# A minibinder on the helical surface of a PadR-like regulator

The surface in question was mostly helical, edged by loops and a short stretch of strand, and it mixed aromatic and aliphatic side chains with polar and charged ones. It belonged to a PadR-like transcriptional regulator from an unclassified Pelosinus, possibly one domain of the full protein.

Target sequence: MIDYIILGFLLDKEMTGYDIKQKINVSTANFYDASFGSIYPALKRLEAQKLIVSKKSIKKGKFKNIYHILNLGRQTFLDWVKEPLVLHQSRNEYLLKIFFYRHLSKEEVVSRITQFIKLLSEYKENLVKIEPLVASQADFFQMSTLRYGLDNYQFLIDWFQKYLIIIDQEYSKTE

Starting binder, 74 residues: QNLLGNNPYVRALLSIAINGDEEQAPRTLRQIAEILGVDLEKEAAEADDDDDDDDDELSRILDGFAHFLRRARQ

In silico complex, binder last:
């Protein structure tokens, strides 16, 4: 996974190992807490496979390795992108907690779900506010992933709002 | 914890800003930090480590975001 992310960043621009680490930490750190030790084995592997090359440059009196993607690296990345999309099981901690909500009072259940709806609404609002700042720089596919995020939060908001009604009906039957 | 930092769609937007116009990237990223309530100066100061790279504006902003996002996962 990290090898393809490195190749993806280098498709756009040559950069140092530190630049790659910073971009990984901000953009994709969901996978791990990246450090130079974390990316160094990948950079060495990619160089050994002749997918990338490094050359020394002098910046502020220091030698730095600048990494460049090679034609084989470009093709390796494109072959990976062309692979079929796959569905992997995602973690849904909130569903696991709800699975055990029989141990809570009605007030506790309603309070936690109401709070979750507010959280989802806040996440959606942040995306709505940020989107104009990056829209002119994003291509159609990048904007599609943002639209997916907005729609996903809206689906969850709508679902949990209905769920509050269902919960109230359920407690009215058994209480 | 900063549950906003665990938003994978925000991370995708940060990637777009980082890989876009490099001259505008610092401005765009500071605007995003403001929306998210991230104090980039504080986060970058707390992110001090043994890295020996340049101390330019973009590098400090990215260090701040990286530290904020790492904390948000705790």
């Amino acid at each position: 996974m990290i090898d393809y992310i490195i190749l993806g960043f280098l498709l756009d621009k040559e950069m140092t190992g530190y630049d790659i680490k910073q971009k990984i930490n901000v953009s994709t750190a969901n996978f791990y807490d990246a450090s130079f030790g974390s990316i160094y084995p990948a950079l060495k592997r990619l160089e050994a496979q002749k997918l990338i090359v490094s050359k020394k440059s002098i910046k502020k009196g220091k030698f730095k390795n600048i990494y460049h993607i090679l034609n084989l690296g470009r093709q390796t990345f494109l072959d990976w992108v062309k692979e079929p999309l796959v569905l992997h099981q995602s973690r849904n901690e909130y569903l696991l907690k709800i699975f055990f909500y029989r141990h809570l009072s009605k007030e506790e259940v309603v309070s936690r779900i109401t709070q979750f709806i507010k959280l989802l609404s806040e996440y959606k609002e942040n995306l709505v506010k940020i989107e104009p700042l990056v829209a002119s720089q994003a291509d159609f596919f990048q904007m599609s992933t943002l639209r997916y995020g907005l729609d996903n939060y809206q689906f969850l908001i709508d679902w949990f709002q209905k769920y509050l009604i269902i919960i109230d009906q359920e407690y009215s039957k058994t209480e | 914890q900063n549950l906003l930092g665990n938003n994978p769609y925000v991370r995708a937007l940060l990637s777009i800003a980082i890989n876009g116009d490099e001259e505008q990237a610092p401005r765009t990223l500071r605007q995003i930090a403001e929306i998210l309530g991230v104090d980039l100066e504080k986060e970058a100061a707390e992110a001090d480590d043994d890295d020996d790279d340049d101390d330019d504006e973009l590098s400090r902003i990215l260090d701040g975001f990286a530290h904020f996002l790492r904390r948000a996962r705790q």

All structures and binding effects here were computed by a model, and none was measured. Each step made several substitutions in the reference, the best design so far. The first reference was the starting binder, which the model could not place reliably on the target.

## Helix 1, the loops and helix 4

Step 1, Y9F/E22R/D54G, was predicted to be harmless but no help. It removed a hydroxyl in the binder's helix 1 and two negative charges in its loops. The binder's placement stayed uncertain, so no contacts could be compared.

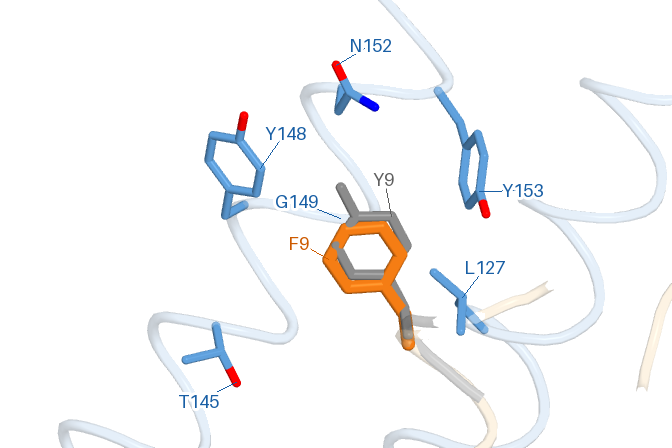
Y9F near target Leu127, Tyr148 and Tyr153, with the old side chain gray, the new one orange and target residues blue. The close-ups each come from a single predicted structure, whose polar contacts are dashed; the text goes by what most predictions agree on, which may be fewer bonds.

Step 2, Y9D/I18Y/D52S, ranked worse. Helix 1 exchanged an aromatic ring for a carboxylate and gained a ring farther along, while a loop lost an acid. Without a dependable structure, the cause remained open.

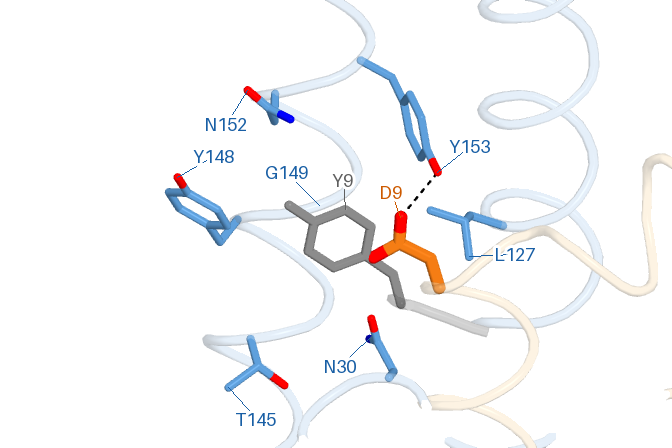
Y9D beside target Leu127, Tyr148 and Tyr153.

With D49W/A66D, step 3 left the ranking about where it was. Neither a bulky ring in the acidic loop nor a new charge in helix 4 settled the binder into place.

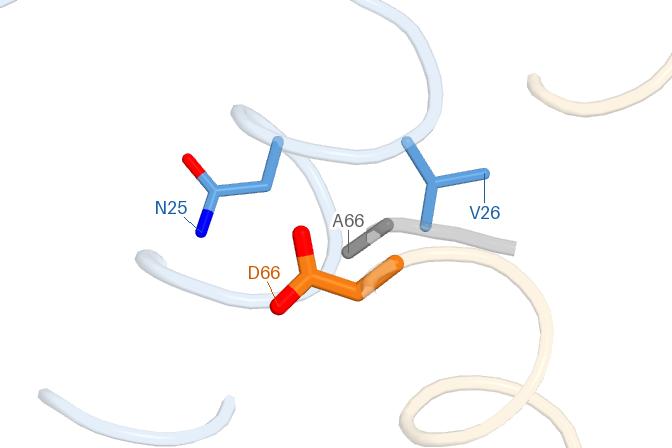
A66D beside target Asn25 and Val26.

Step 4, L3K/L13E/G20R, brought a predicted loss. All three substitutions introduced charge, two at the expense of leucines. Losing nonpolar surface may have mattered, but there was no trustworthy complex to check.

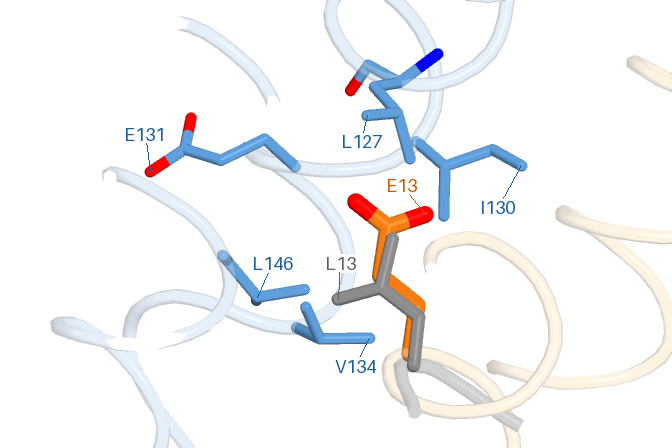
L13E near target Ile130, Val134 and Leu146.

Step 5, Y9F/R11Q, ranked about level with the reference, although it did yield a defined complex. Binder Phe9 lay against target Leu127, Tyr148, Gly149 and Tyr153, a largely nonpolar patch suited to a ring. Binder Gln11 touched target Ser27 and Asn30 and hydrogen-bonded to the latter's backbone. The pair was not kept.

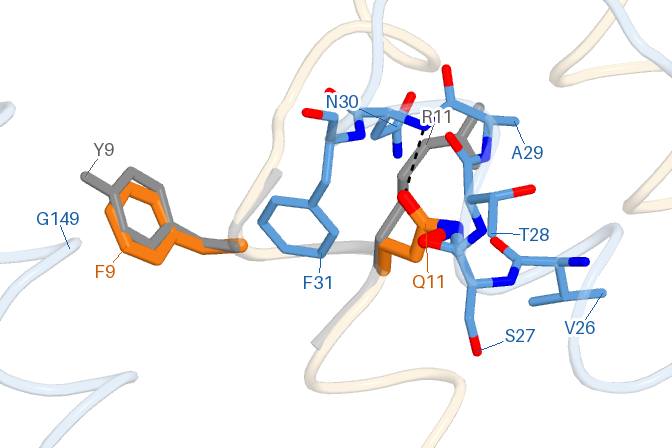
Y9F/R11Q with target Ser27, Asn30 and Gly149.

Step 6, Y9L/E22K/S59K, made the binder less likely to bind, by the model, and its position was unresolved. Phenylalanine at position 9 had twice been tolerated, whereas leucine and aspartate had accompanied losses. That suggested a preference for a ring, though other substitutions could have been responsible.

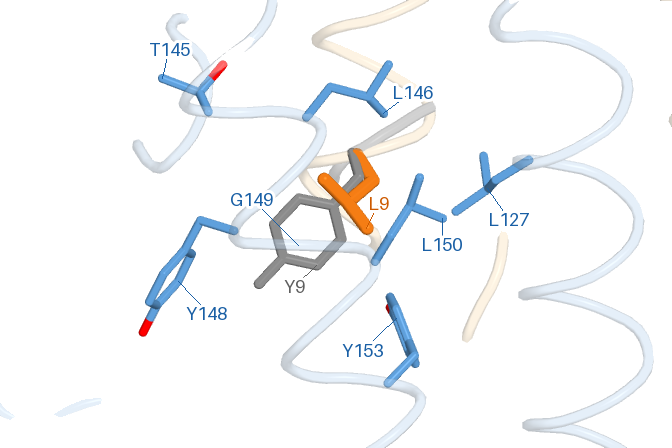
Y9L among target Leu127, Tyr148 and Tyr153.

## The N-terminal loop and its neighboring helices

Step 7, N7D/L36V, gave a predicted gain and became the reference. The binder now had a defined placement, with its loop residue Asp7 against target Tyr123 and Tyr153 and hydrogen-bonded to Tyr153. A carboxylate is a good acceptor for a tyrosine hydroxyl, which offered a plausible explanation. Binder Val36, in helix 2, only grazed target Asn126 and Ile130, but its share could not be separated.

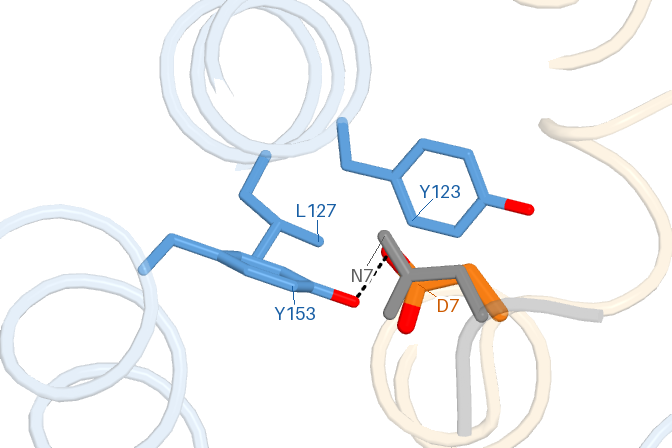
N7D with target Tyr123, Leu127 and Tyr153.

In step 8, R11Q/I16A/I35V, the modelled interface deteriorated sharply, and the placement became uncertain again. Binder Arg11 had bonded to the backbone of target Asn25 and touched Ser27 and Asn30. Binder Ile16 had rested on target Gln137, Ala138 and Gln142, and binder Ile35 on Asn126, Lys129 and Ile130. Shortening all three together may have removed too much support from this particular reference.

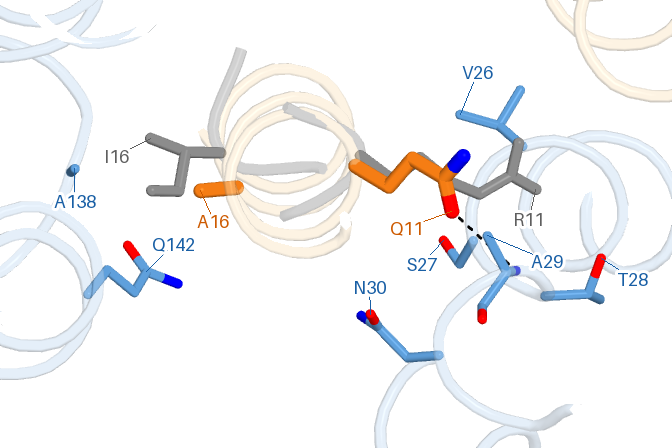
R11Q/I16A with target Ser27, Asn30, Ala138 and Gln142.

Step 9, D7R/R11A/A66L/R70Y, ranked far worse, with no reliable complex. It reversed the charge that had faced target Tyr153 and removed the side chain that had reached the backbone of target Asn25. These seemed the likelier causes, since binder Ala66 had only brushed the target and Arg70 had made no lasting contact.

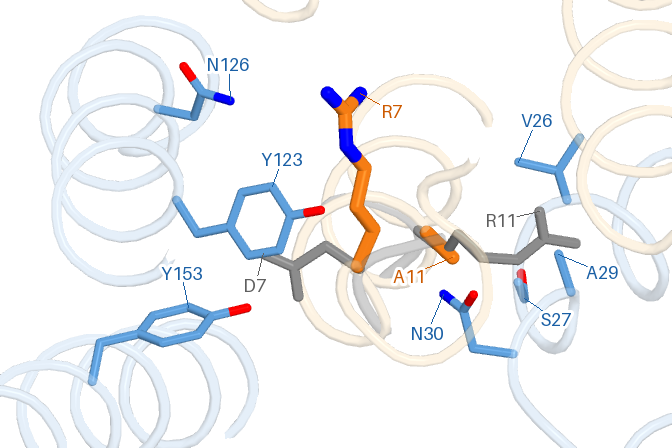
R11A/D7R with target Ser27, Asn30, Tyr123 and Tyr153.

Step 10, L3P/D21E/I32V/D63T, was predicted to be harmful. Binder Pro3 still touched target Tyr123 but lacked the backbone hydrogen bond of Leu3. The binder's backbone bonds from position 21 to target Gln137 and from Ser59 to target Gln22 also disappeared. Binder Val32 kept the contact with target Ile130, Thr63 kept the bonds to Tyr18 and Gln22, and Leu13 gained Val134. The lost backbone bonds were therefore possible causes.

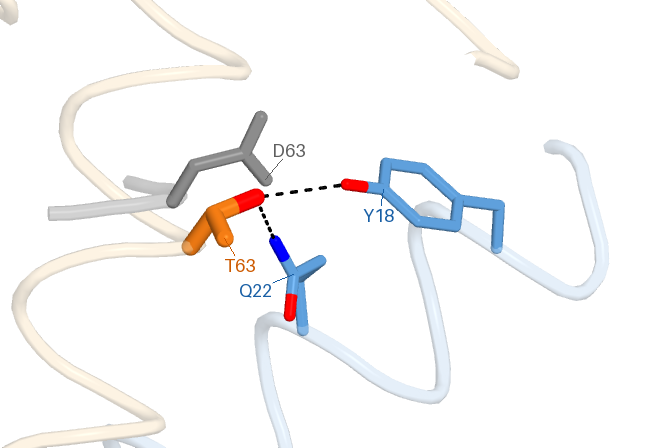
D63T facing target Tyr18 and Gln22.

## Helices 1 and 2 and the acidic loop

Step 11, Y9G/I16M/Q31F/D49E, produced a large predicted loss and left the binder without a clear position. Glycine removed the ring that had covered target Leu127, Tyr148, Gly149 and Tyr153, and it also tends to destabilize helices. This fitted the apparent preference at position 9. However, binder Ile16, Gln31 (on target Leu133) and Asp49 (bonded to target Tyr18) had all made contacts too.

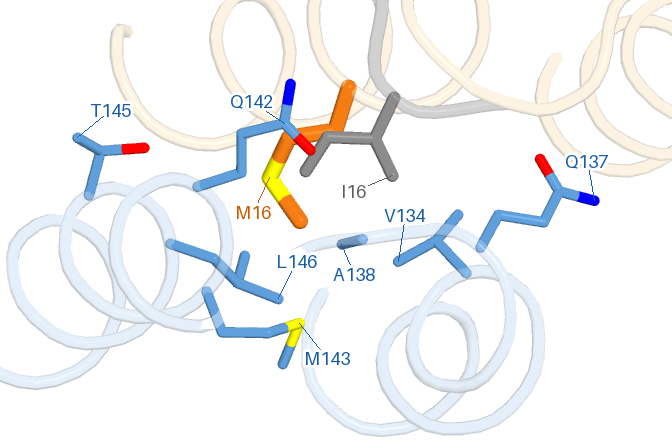
I16M near target Gln137, Ala138 and Gln142.

Step 12, L3V/L13M/D53A, ranked better and was carried forward. Binder Met13 kept the leucine's contacts with target Ile130 and Leu146 and added Val134, perhaps because its flexible chain reached farther across this hydrophobic patch. Binder Asp53 had skimmed target Lys60 and Lys64, whereas Ala53 rested on Tyr18, as did binder Asp50. Binder Asp52 gained a backbone bond to target Lys64, though Asp54 came near the like-charged target Asp19. Binder Val3 stayed on target Tyr123 without the backbone bond, so that bond was apparently dispensable.

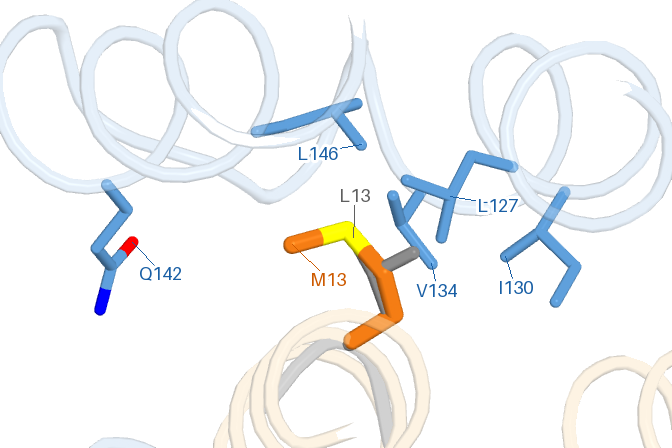
L13M among target Ile130, Val134 and Leu146.

With L4A/I16A in step 13, the modelled interface improved, and this design became the reference. Binder Ala4 lightly touched target Tyr123 and Asn126, where leucine had made no consistent contact. Binder Ala16 kept target Ala138 and Gln142 but released Gln137, which traded its bond with the backbone of binder Asp21 for one with Thr28. Binder Val36 settled against target Asn126, while Ile18 left Val26. The smaller side chains may have let helix 2 sit closer. Since I16A had also been part of step 8, its effect probably depended on the accompanying sequence.

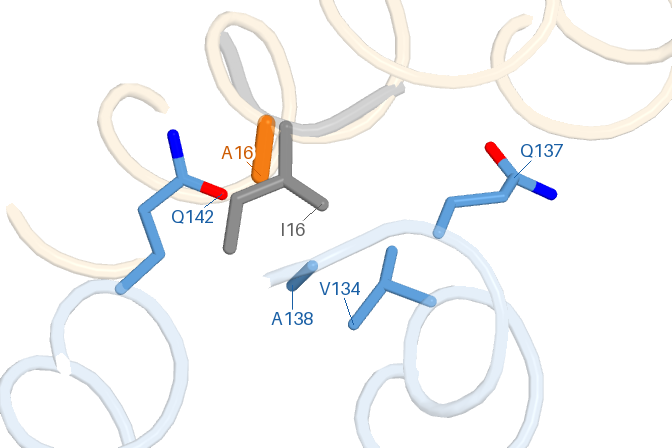
I16A beside target Gln137, Ala138 and Gln142.

Step 14, S15F/I35R/D52S/L62V, left the binder much less likely to bind, by the model. Binder Arg35 touched target Leu133 but gave up the isoleucine's contacts with Asn126, Lys129 and Ile130, possibly repelled by the lysine. Binder Ser52 touched target Lys62 in place of Tyr18 and Lys64. The salt bridges from binder Asp50 to target Lys21 and from Asp54 to Lys64 vanished, as did the backbone bond from Ser59 to Gln22. Binder Phe15 added target Phe9 to its Ser27 contact and Val62 stayed on Gln22, so helix 2 and the acidic loop were the stronger suspects.

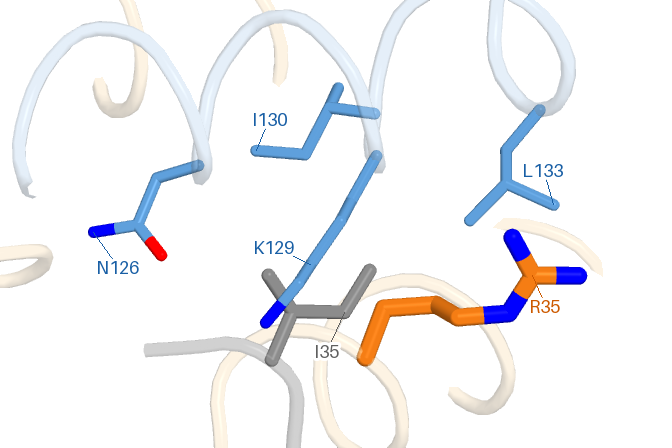
I35R with target Asn126, Lys129, Ile130 and Leu133.

Step 15, R11Q/A12M/I18M/I35V, was predicted to be helpful and supplied the next reference. Binder Gln11 bonded to the backbone of target Ala29, where arginine had leaned on Asn30. Position 12 moved from target Phe31 to Thr145, and binder Met18 added target Val26 to its Lys23 contact. Binder Val35 lay on target Lys129 and Leu133, and Gln24 reached Gln137, while binder Tyr9 lost target Phe31 and Asn19 lost its bond to Lys23. The methionines' reach may have helped. All three substitutions from step 8 were now present, showing how little a grouped loss says about its members.

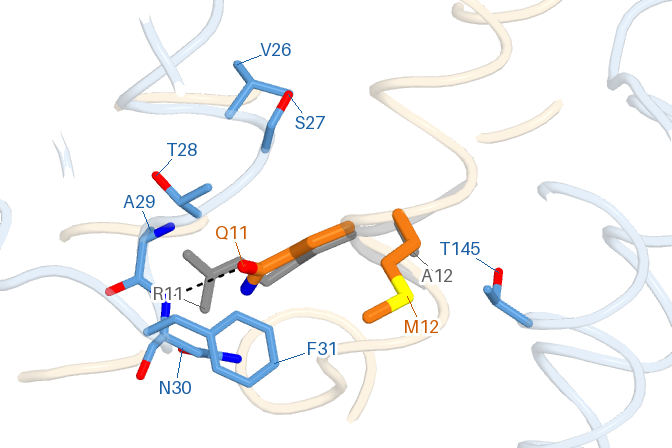
R11Q/A12M with target Ala29, Asn30, Phe31 and Thr145.

Step 16, V3P/T28I, made no clear difference to the ranking and was not adopted. Binder Pro3 kept target Tyr123 but lost Glu122. Binder Ile28 still covered target Leu133 and Gln137 but lacked the threonine's hydroxyl, and Gln137 bonded instead to the backbones of binder Ala17 and Asp21. These bonds may have offset the losses, which included binder Met18 on target Val26 and Gln24 on Gln137.

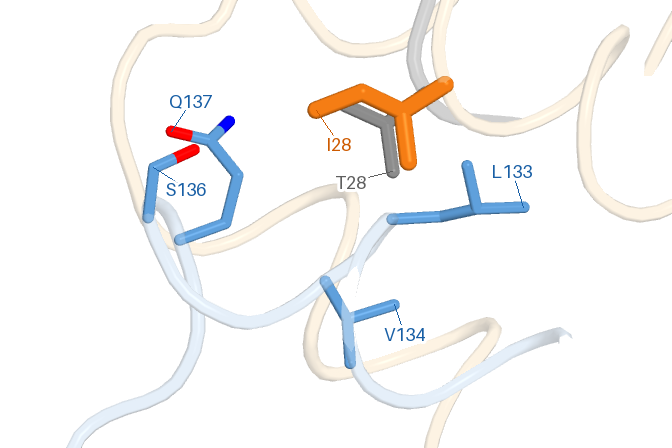
T28I beside target Leu133 and Gln137.

## The whole interface

The best design came from step 15 and combined the substitutions of steps 7, 12, 13 and 15. It ranked far above the start, with a confidently predicted interface.

Final binder: QNVAGNDPYVQMMLSAAMNGDEEQAPRTLRQIAEVVGVDLEKEAAEADDDDDADDDELSRILDGFAHFLRRARQ

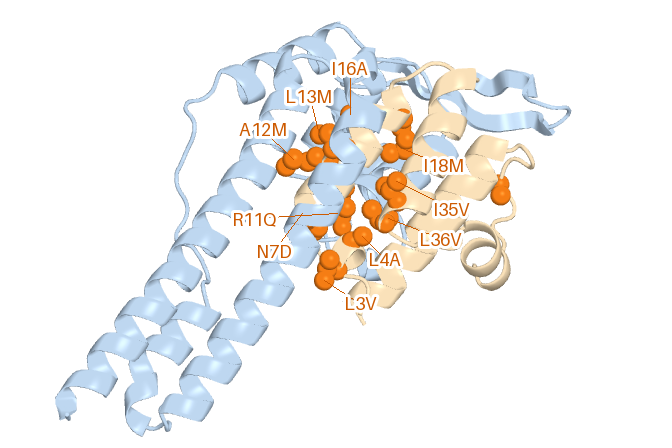
The final complex, with the target pale blue, the binder pale orange and side chains that differ from the start as orange spheres.

No substitution was tested alone, so the preferences are inferences. The predictions favored an acid at binder position 7 facing target Tyr153, an aromatic ring at 9 over Leu127 and Tyr148, and a flexible hydrophobic side chain at 13 against Ile130, Val134 and Leu146. They also favored a combination of small Ala16, hydrogen-bonding Gln11 and methionines at binder positions 12 and 18, with nonpolar residues at 32, 35 and 36 along the target helix bearing Ile130 and Leu133.

On the polar side, the favored design placed binder Asp50, Asp54 and Asp56 against target Lys21, Lys59, Lys60 and Lys64. Helix 4 covered target Val26, with binder Asp63 bonded to Tyr18 and Gln22 and binder Arg73 paired with Asp33. The predictions argued against losing the ring at binder position 9, placing charge at 13, putting arginine at 7 or 35, or disturbing the acidic loop's salt bridges.